Interviewer: The target is ARAD1C33550p, with this sequence: MSTKDKVEQYIKEHKVFIASKSYCPFCKRAKDLLRSLDVEFFAIELDQIPDGAEIQDILEEITKQRTVPNIFINGVHVGGCDDLFKAHDSGKLKELLGQ

The starting minibinder is: SNNRMVSLDEMLSAMRGVLKELGLEDEMWTDHFIEHYRRKFEEKFGKGAEPTEDQLRDFLAEAMWGSPEPSSDSKEFMRMLKRHLQ

Folding the sequences together gives this model.
Amino acid sequence: MSTKDKVEQYIKEHKVFIASKSYCPFCKRAKDLLRSLDVEFFAIELDQIPDGAEIQDILEEITKQRTVPNIFINGVHVGGCDDLFKAHDSGKLKELLGQ
Amino acid sequence: SNNRMVSLDEMLSAMRGVLKELGLEDEMWTDHFIEHYRRKFEEKFGKGAEPTEDQLRDFLAEAMWGSPEPSSDSKEFMRMLKRHLQ
Repeated sequence: MSTKDKVEQYIKEHKVFIASKSYCPFCKRAKDLLRSLDVEFFAIELDQIPDGAEIQDILEEITKQRTVPNIFINGVHVGGCDDLFKAHDSGKLKELLGQ
Repeated sequence: SNNRMVSLDEMLSAMRGVLKELGLEDEMWTDHFIEHYRRKFEEKFGKGAEPTEDQLRDFLAEAMWGSPEPSSDSKEFMRMLKRHLQ
């Protein structure tokens, strides 16, 4: 399975997918928001896996966003931590989740 | 204050302040976190170096968010960091 196929699978198969880095405070902040809302997510820690740099390159190609957190909900690219908080504050997060 | 030199200890102290402001200090301000950023700082700049605030901004953007290009997240963090560097 190519790394591109893995990335597409992560986005397709998980209601919430987060590309993350373990030493990033804003990744933790995004995860903490989701936890406070009782929303499950699947996160990969790009700094802890061998193909993390390639995954980041692929995500940048797909989304034009290189930075983490890089957040997808039901296959829709949400963006980073600020984008997630804005979606929450506007009510769009509930729509994206199908709630 | 504009583009002044920043030591490793000043950076770490300011980062701690930002984590506290975000409510993340208890969970993220660990020996592991501190050593991670100390090691990356020294790899980039050398031991005892005092990069400028602009150099530090680019370093932290890459180290934390994975890209030197600014994002709204990295800009918010750097704004907070600058306050704690004062």

Designer: Every structure and outcome here is a computed prediction, not a measurement.

Interviewer: Is A61Y in the binder likely to strengthen binding?

Designer: Yes, a large gain is predicted, and this mutant becomes the reference for further substitutions. Neither alanine nor tyrosine at this helix 4 position steadily touches the target. Nearby, binder W65 gains packing against target C24, and binder G66 a backbone hydrogen bond to target R66, so the benefit may be indirect.

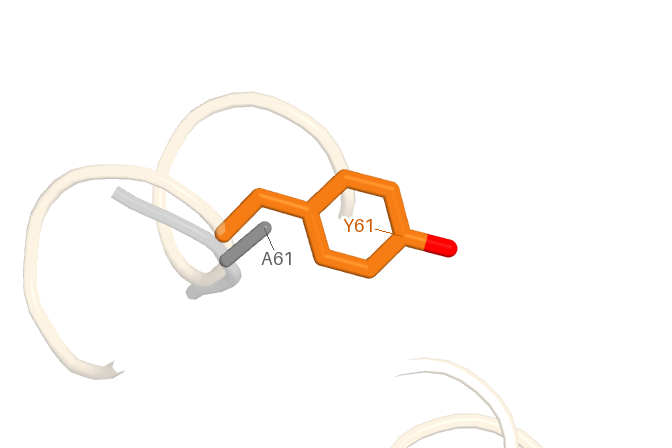
A61Y, with the old side chain gray and the new one orange; target residues, otherwise blue, are too distant to appear. In every panel, a dashed line is a polar contact in that particular model; the discussion ignores those that don't recur across predictions.

Interviewer: How does G66R affect recognition of the target?

Designer: Predicted recognition suffers badly, so glycine stays. In this loop it makes backbone hydrogen bonds to target Q56 and R66. Arginine keeps only the second and brings its positive charge near target K21 and R66, which probably repel it. Binder W65 also loses its packing against target F26.

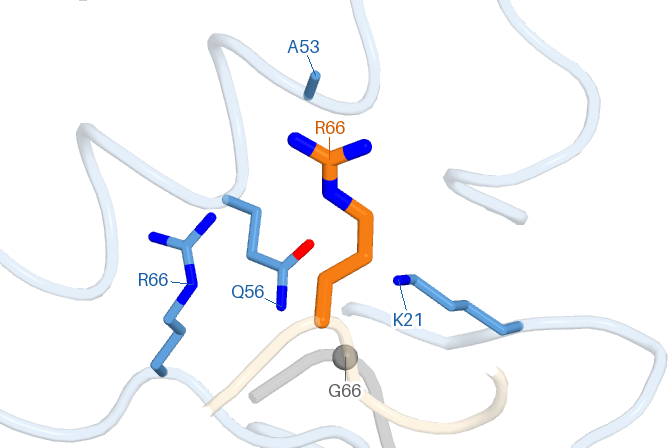
G66R with target K21, A53, Q56 and R66.

Interviewer: If the F33L mutant were made, would it lose grip?

Designer: No, its modelled grip stays about the same, and the reference keeps F33. Both side chains rest against target Y23 from helix 3, suggesting that this contact needs no aromatic ring.

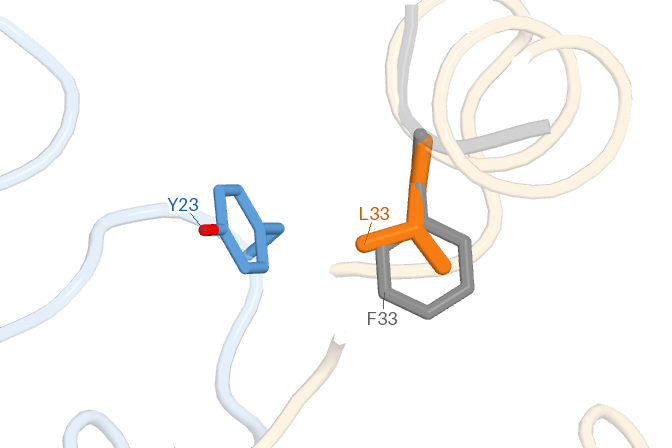
F33L beside target Y23.

Interviewer: Is M28E likely to strengthen binding?

Designer: No, it is predicted to weaken it greatly, so methionine stays. From helix 2, methionine lies against target Y23, P25 and K28, whereas glutamate makes no lasting contact. The pose shifts, and binder E27 loses its salt bridge to target K28. A carboxylate seems poorly suited to this largely nonpolar patch.

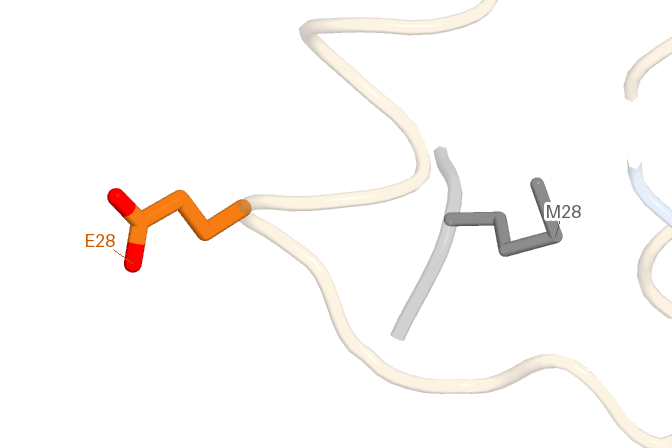
M28E, with the old binder laid onto the new pose.

Interviewer: Could you help me understand what L22E does to recognition?

Designer: Recognition is expected to suffer, and leucine is retained. This helix 1 leucine touches target F26 and R29. Glutamate forms a salt bridge with that arginine but gives up the packing, apparently a poor trade.

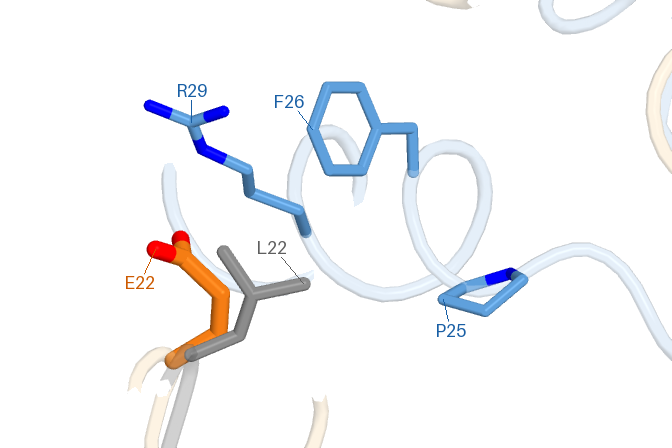
L22E with target P25, F26 and R29.

Interviewer: Would a D73E mutant lose grip?

Designer: Yes, its predicted grip loosens sharply, so aspartate stays. In helix 5, both acids touch target F26 and C81 and hydrogen-bond to the backbone of target C81 and D82. Glutamate also presses on D82, while binder S72 stops packing there and binder L22 and E76 lose target F26. The extra methylene may crowd its neighbours.

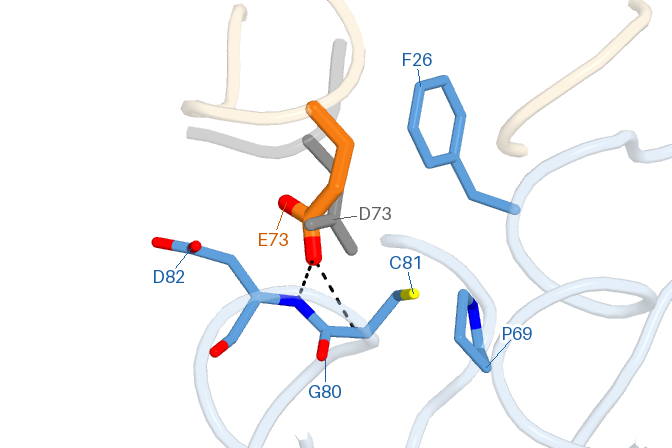
D73E among target F26, P69, G80, C81 and D82.

Interviewer: Is H32E likely to improve binding?

Designer: Yes, predicted binding improves, and H32E joins A61Y in the reference. The helix 3 histidine has no steady target contact in the previous reference, and glutamate only grazes target Y23. Elsewhere, binder S71 reaches target T67 and binder M80 reaches target F26, but the local contacts offer little explanation.

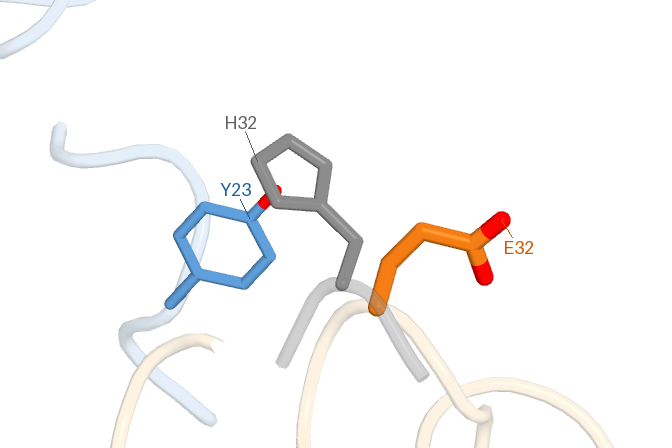
H32E near target Y23.

Interviewer: What does W65F do to recognition?

Designer: Computed recognition improves, so W65F is carried forward too. Both helix 4 residues sit against target C24 and F26 and share a backbone-to-backbone hydrogen bond with target V68. Binder S72 loses its hydrogen bond to target D82, and binder M80 leaves target F26. The smaller ring may fit better, though the contacts don't explain the gain.

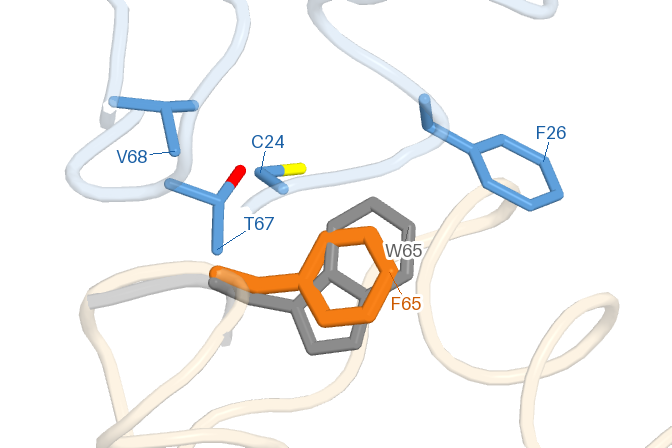
W65F with target C24, F26, T67 and V68.

Interviewer: If E32D were made, would the binder lose grip?

Designer: No, its expected grip is much the same, and E32 remains. Aspartate settles against target Y23, which glutamate only brushes, with no clear benefit.

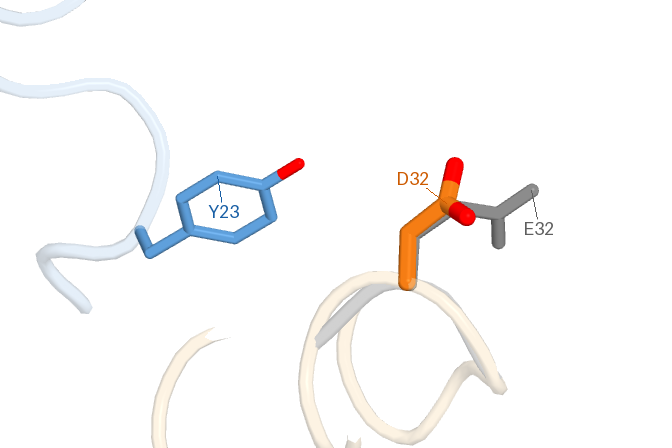
E32D beside target Y23.

Interviewer: Is G66Y likely to strengthen binding?

Designer: No, predicted binding is far weaker, so glycine stays. Tyrosine preserves the backbone hydrogen bond to target Q56 and adds packing against target K21, D47 and Q56. Those gains don't explain the loss; perhaps the loop accommodates a bulky side chain poorly.

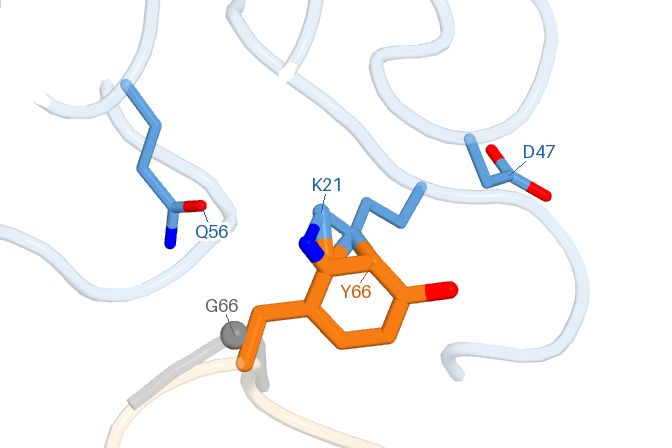
G66Y with target K21, D47 and Q56.

Interviewer: I wonder how E27L affects recognition.

Designer: It looks essentially the same in the prediction, and the reference stands. The helix 2 glutamate touches target K28 and forms a salt bridge with it, but also lies near the negative target D32. Leucine has no steady contact, so losing both attraction and repulsion may even out.

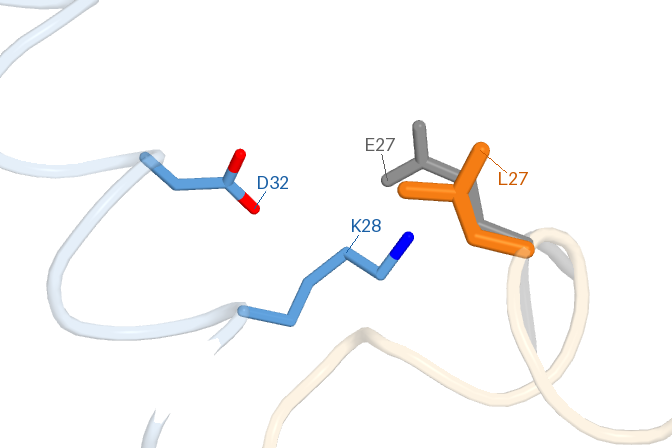
E27L with target K28 and D32.

Interviewer: Would E32Q loosen the binder's grip?

Designer: No, the modelled grip is about equal, and glutamate is kept. Acid and amide both just skim target Y23, so the negative charge appears dispensable.

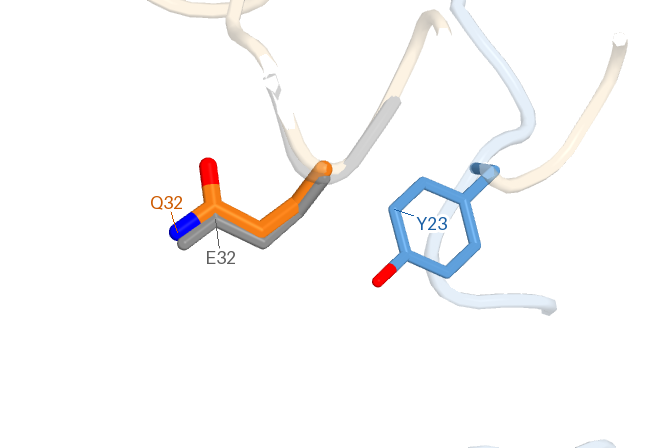
E32Q near target Y23.

Interviewer: Is F65L likely to strengthen binding?

Designer: No, it is expected to weaken it, and phenylalanine stays. Leucine retains the contact with target F26 and the backbone bond to target V68, but loses target C24. Binder S71 also leaves target T67. An aromatic ring probably fills this site better.

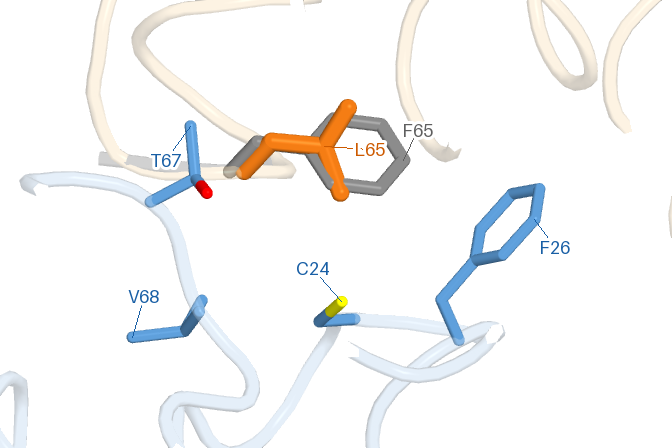
F65L with target C24, F26, T67 and V68.

Interviewer: How well does an H36F mutant recognise the target?

Designer: About as well as the reference, by prediction, so histidine remains. Either ring lies against target Y23 from helix 3, suggesting that histidine's polar atoms add little.

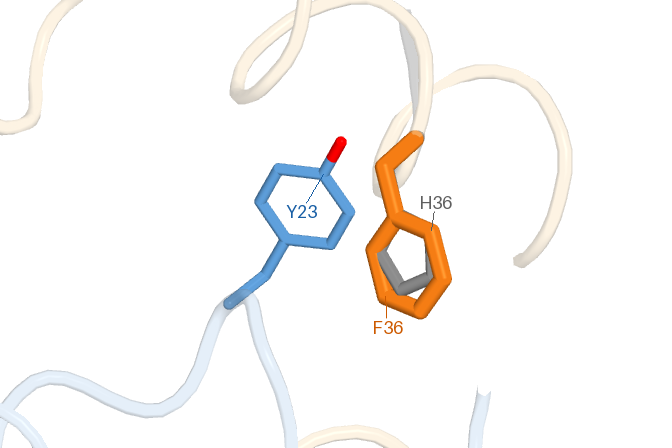
H36F beside target Y23.

Interviewer: If the E32K mutant were made, would it lose grip?

Designer: No, its computed grip holds about level, and E32 stays. Lysine, like glutamate, hardly reaches target Y23. Since acids, an amide and a base fare alike, the earlier gain may come from removing histidine.

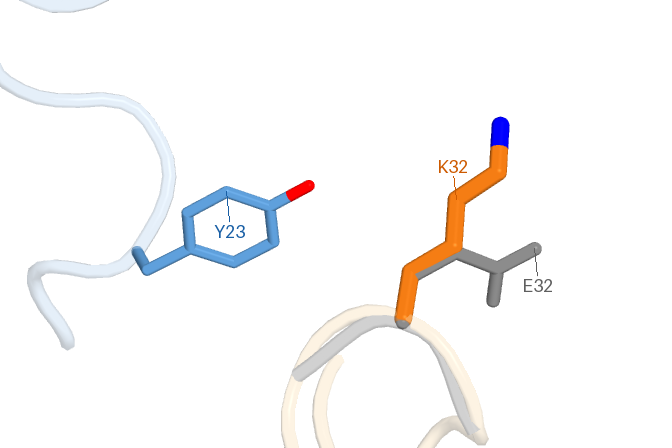
E32K near target Y23.

Interviewer: Is E76R likely to strengthen binding?

Designer: No, it is predicted to be roughly neutral, and the reference is unchanged. Both residues touch target F26 from helix 5. Arginine adds a salt bridge to target D82, but that acid now lies close to binder D73, and binder L22 loses target R29. These changes may offset one another.

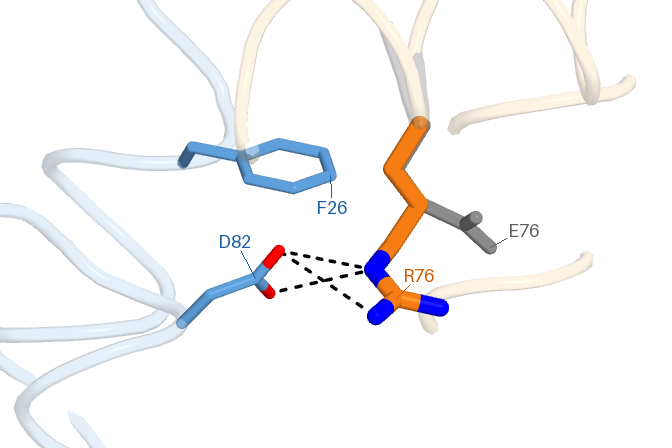
E76R with target F26 and D82.

Interviewer: What is the effect of G66A on recognition?

Designer: Predicted recognition is essentially unchanged, so glycine is kept. Alanine preserves the backbone hydrogen bond to target Q56 and touches target V68, while binder E62 and A63 gain backbone hydrogen bonds to target K21. The loop seems to accept a methyl group, though not the bulk of arginine or tyrosine.

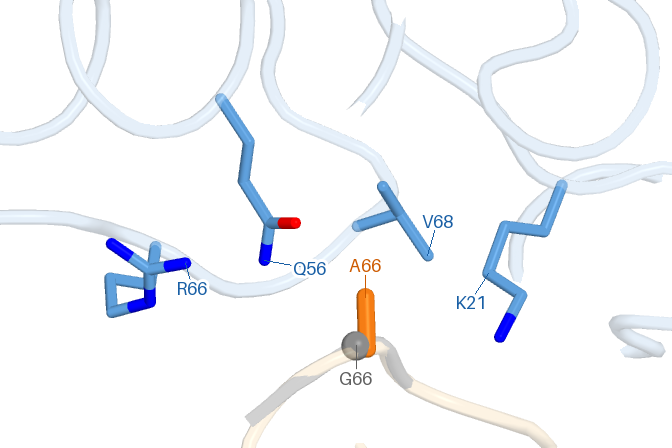
G66A with target K21, Q56, R66 and V68.

Interviewer: Which design is best overall?

Designer: A61Y/H32E/W65F, which has a confidently modelled interface and is predicted to be far better than the start. Its sequence is: SNNRMVSLDEMLSAMRGVLKELGLEDEMWTDEFIEHYRRKFEEKFGKGAEPTEDQLRDFLYEAMFGSPEPSSDSKEFMRMLKRHLQ

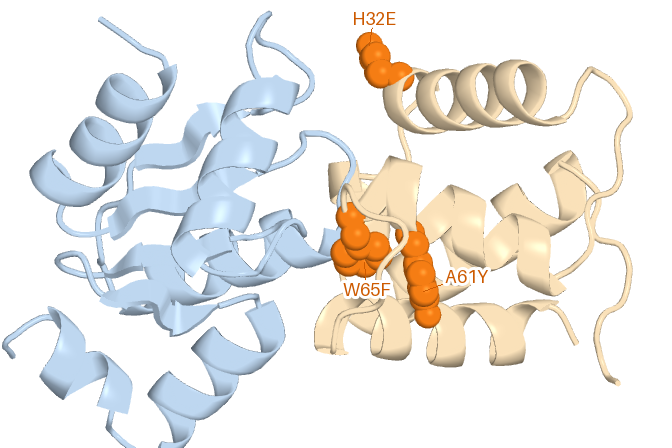
The final complex, with the target pale blue, the binder pale orange and the A61Y/H32E/W65F side chains as orange spheres.

Interviewer: What does this target want from a binder?

Designer: The predictions favor nonpolar cover over target Y23, C24, P25 and F26. On the binder, that means methionine at 28, leucine at 22 and an aromatic ring at 65, preferably phenylalanine. Leucine serves about as well as phenylalanine at 33, and phenylalanine as well as histidine at 36.

Around that patch, they favor hydrogen bonds involving backbone: binder 65 to target V68, a small glycine or alanine at binder 66 to target Q56, and a short aspartate at binder 73 to target C81 and D82. They also favor tyrosine at binder 61 and replacing histidine at binder 32, despite little direct contact.

In the binder, they argue against bulk at 66, lengthening the acid at 73, and trading hydrophobic packing at 22 or 28 for glutamate, even where it offers a salt bridge.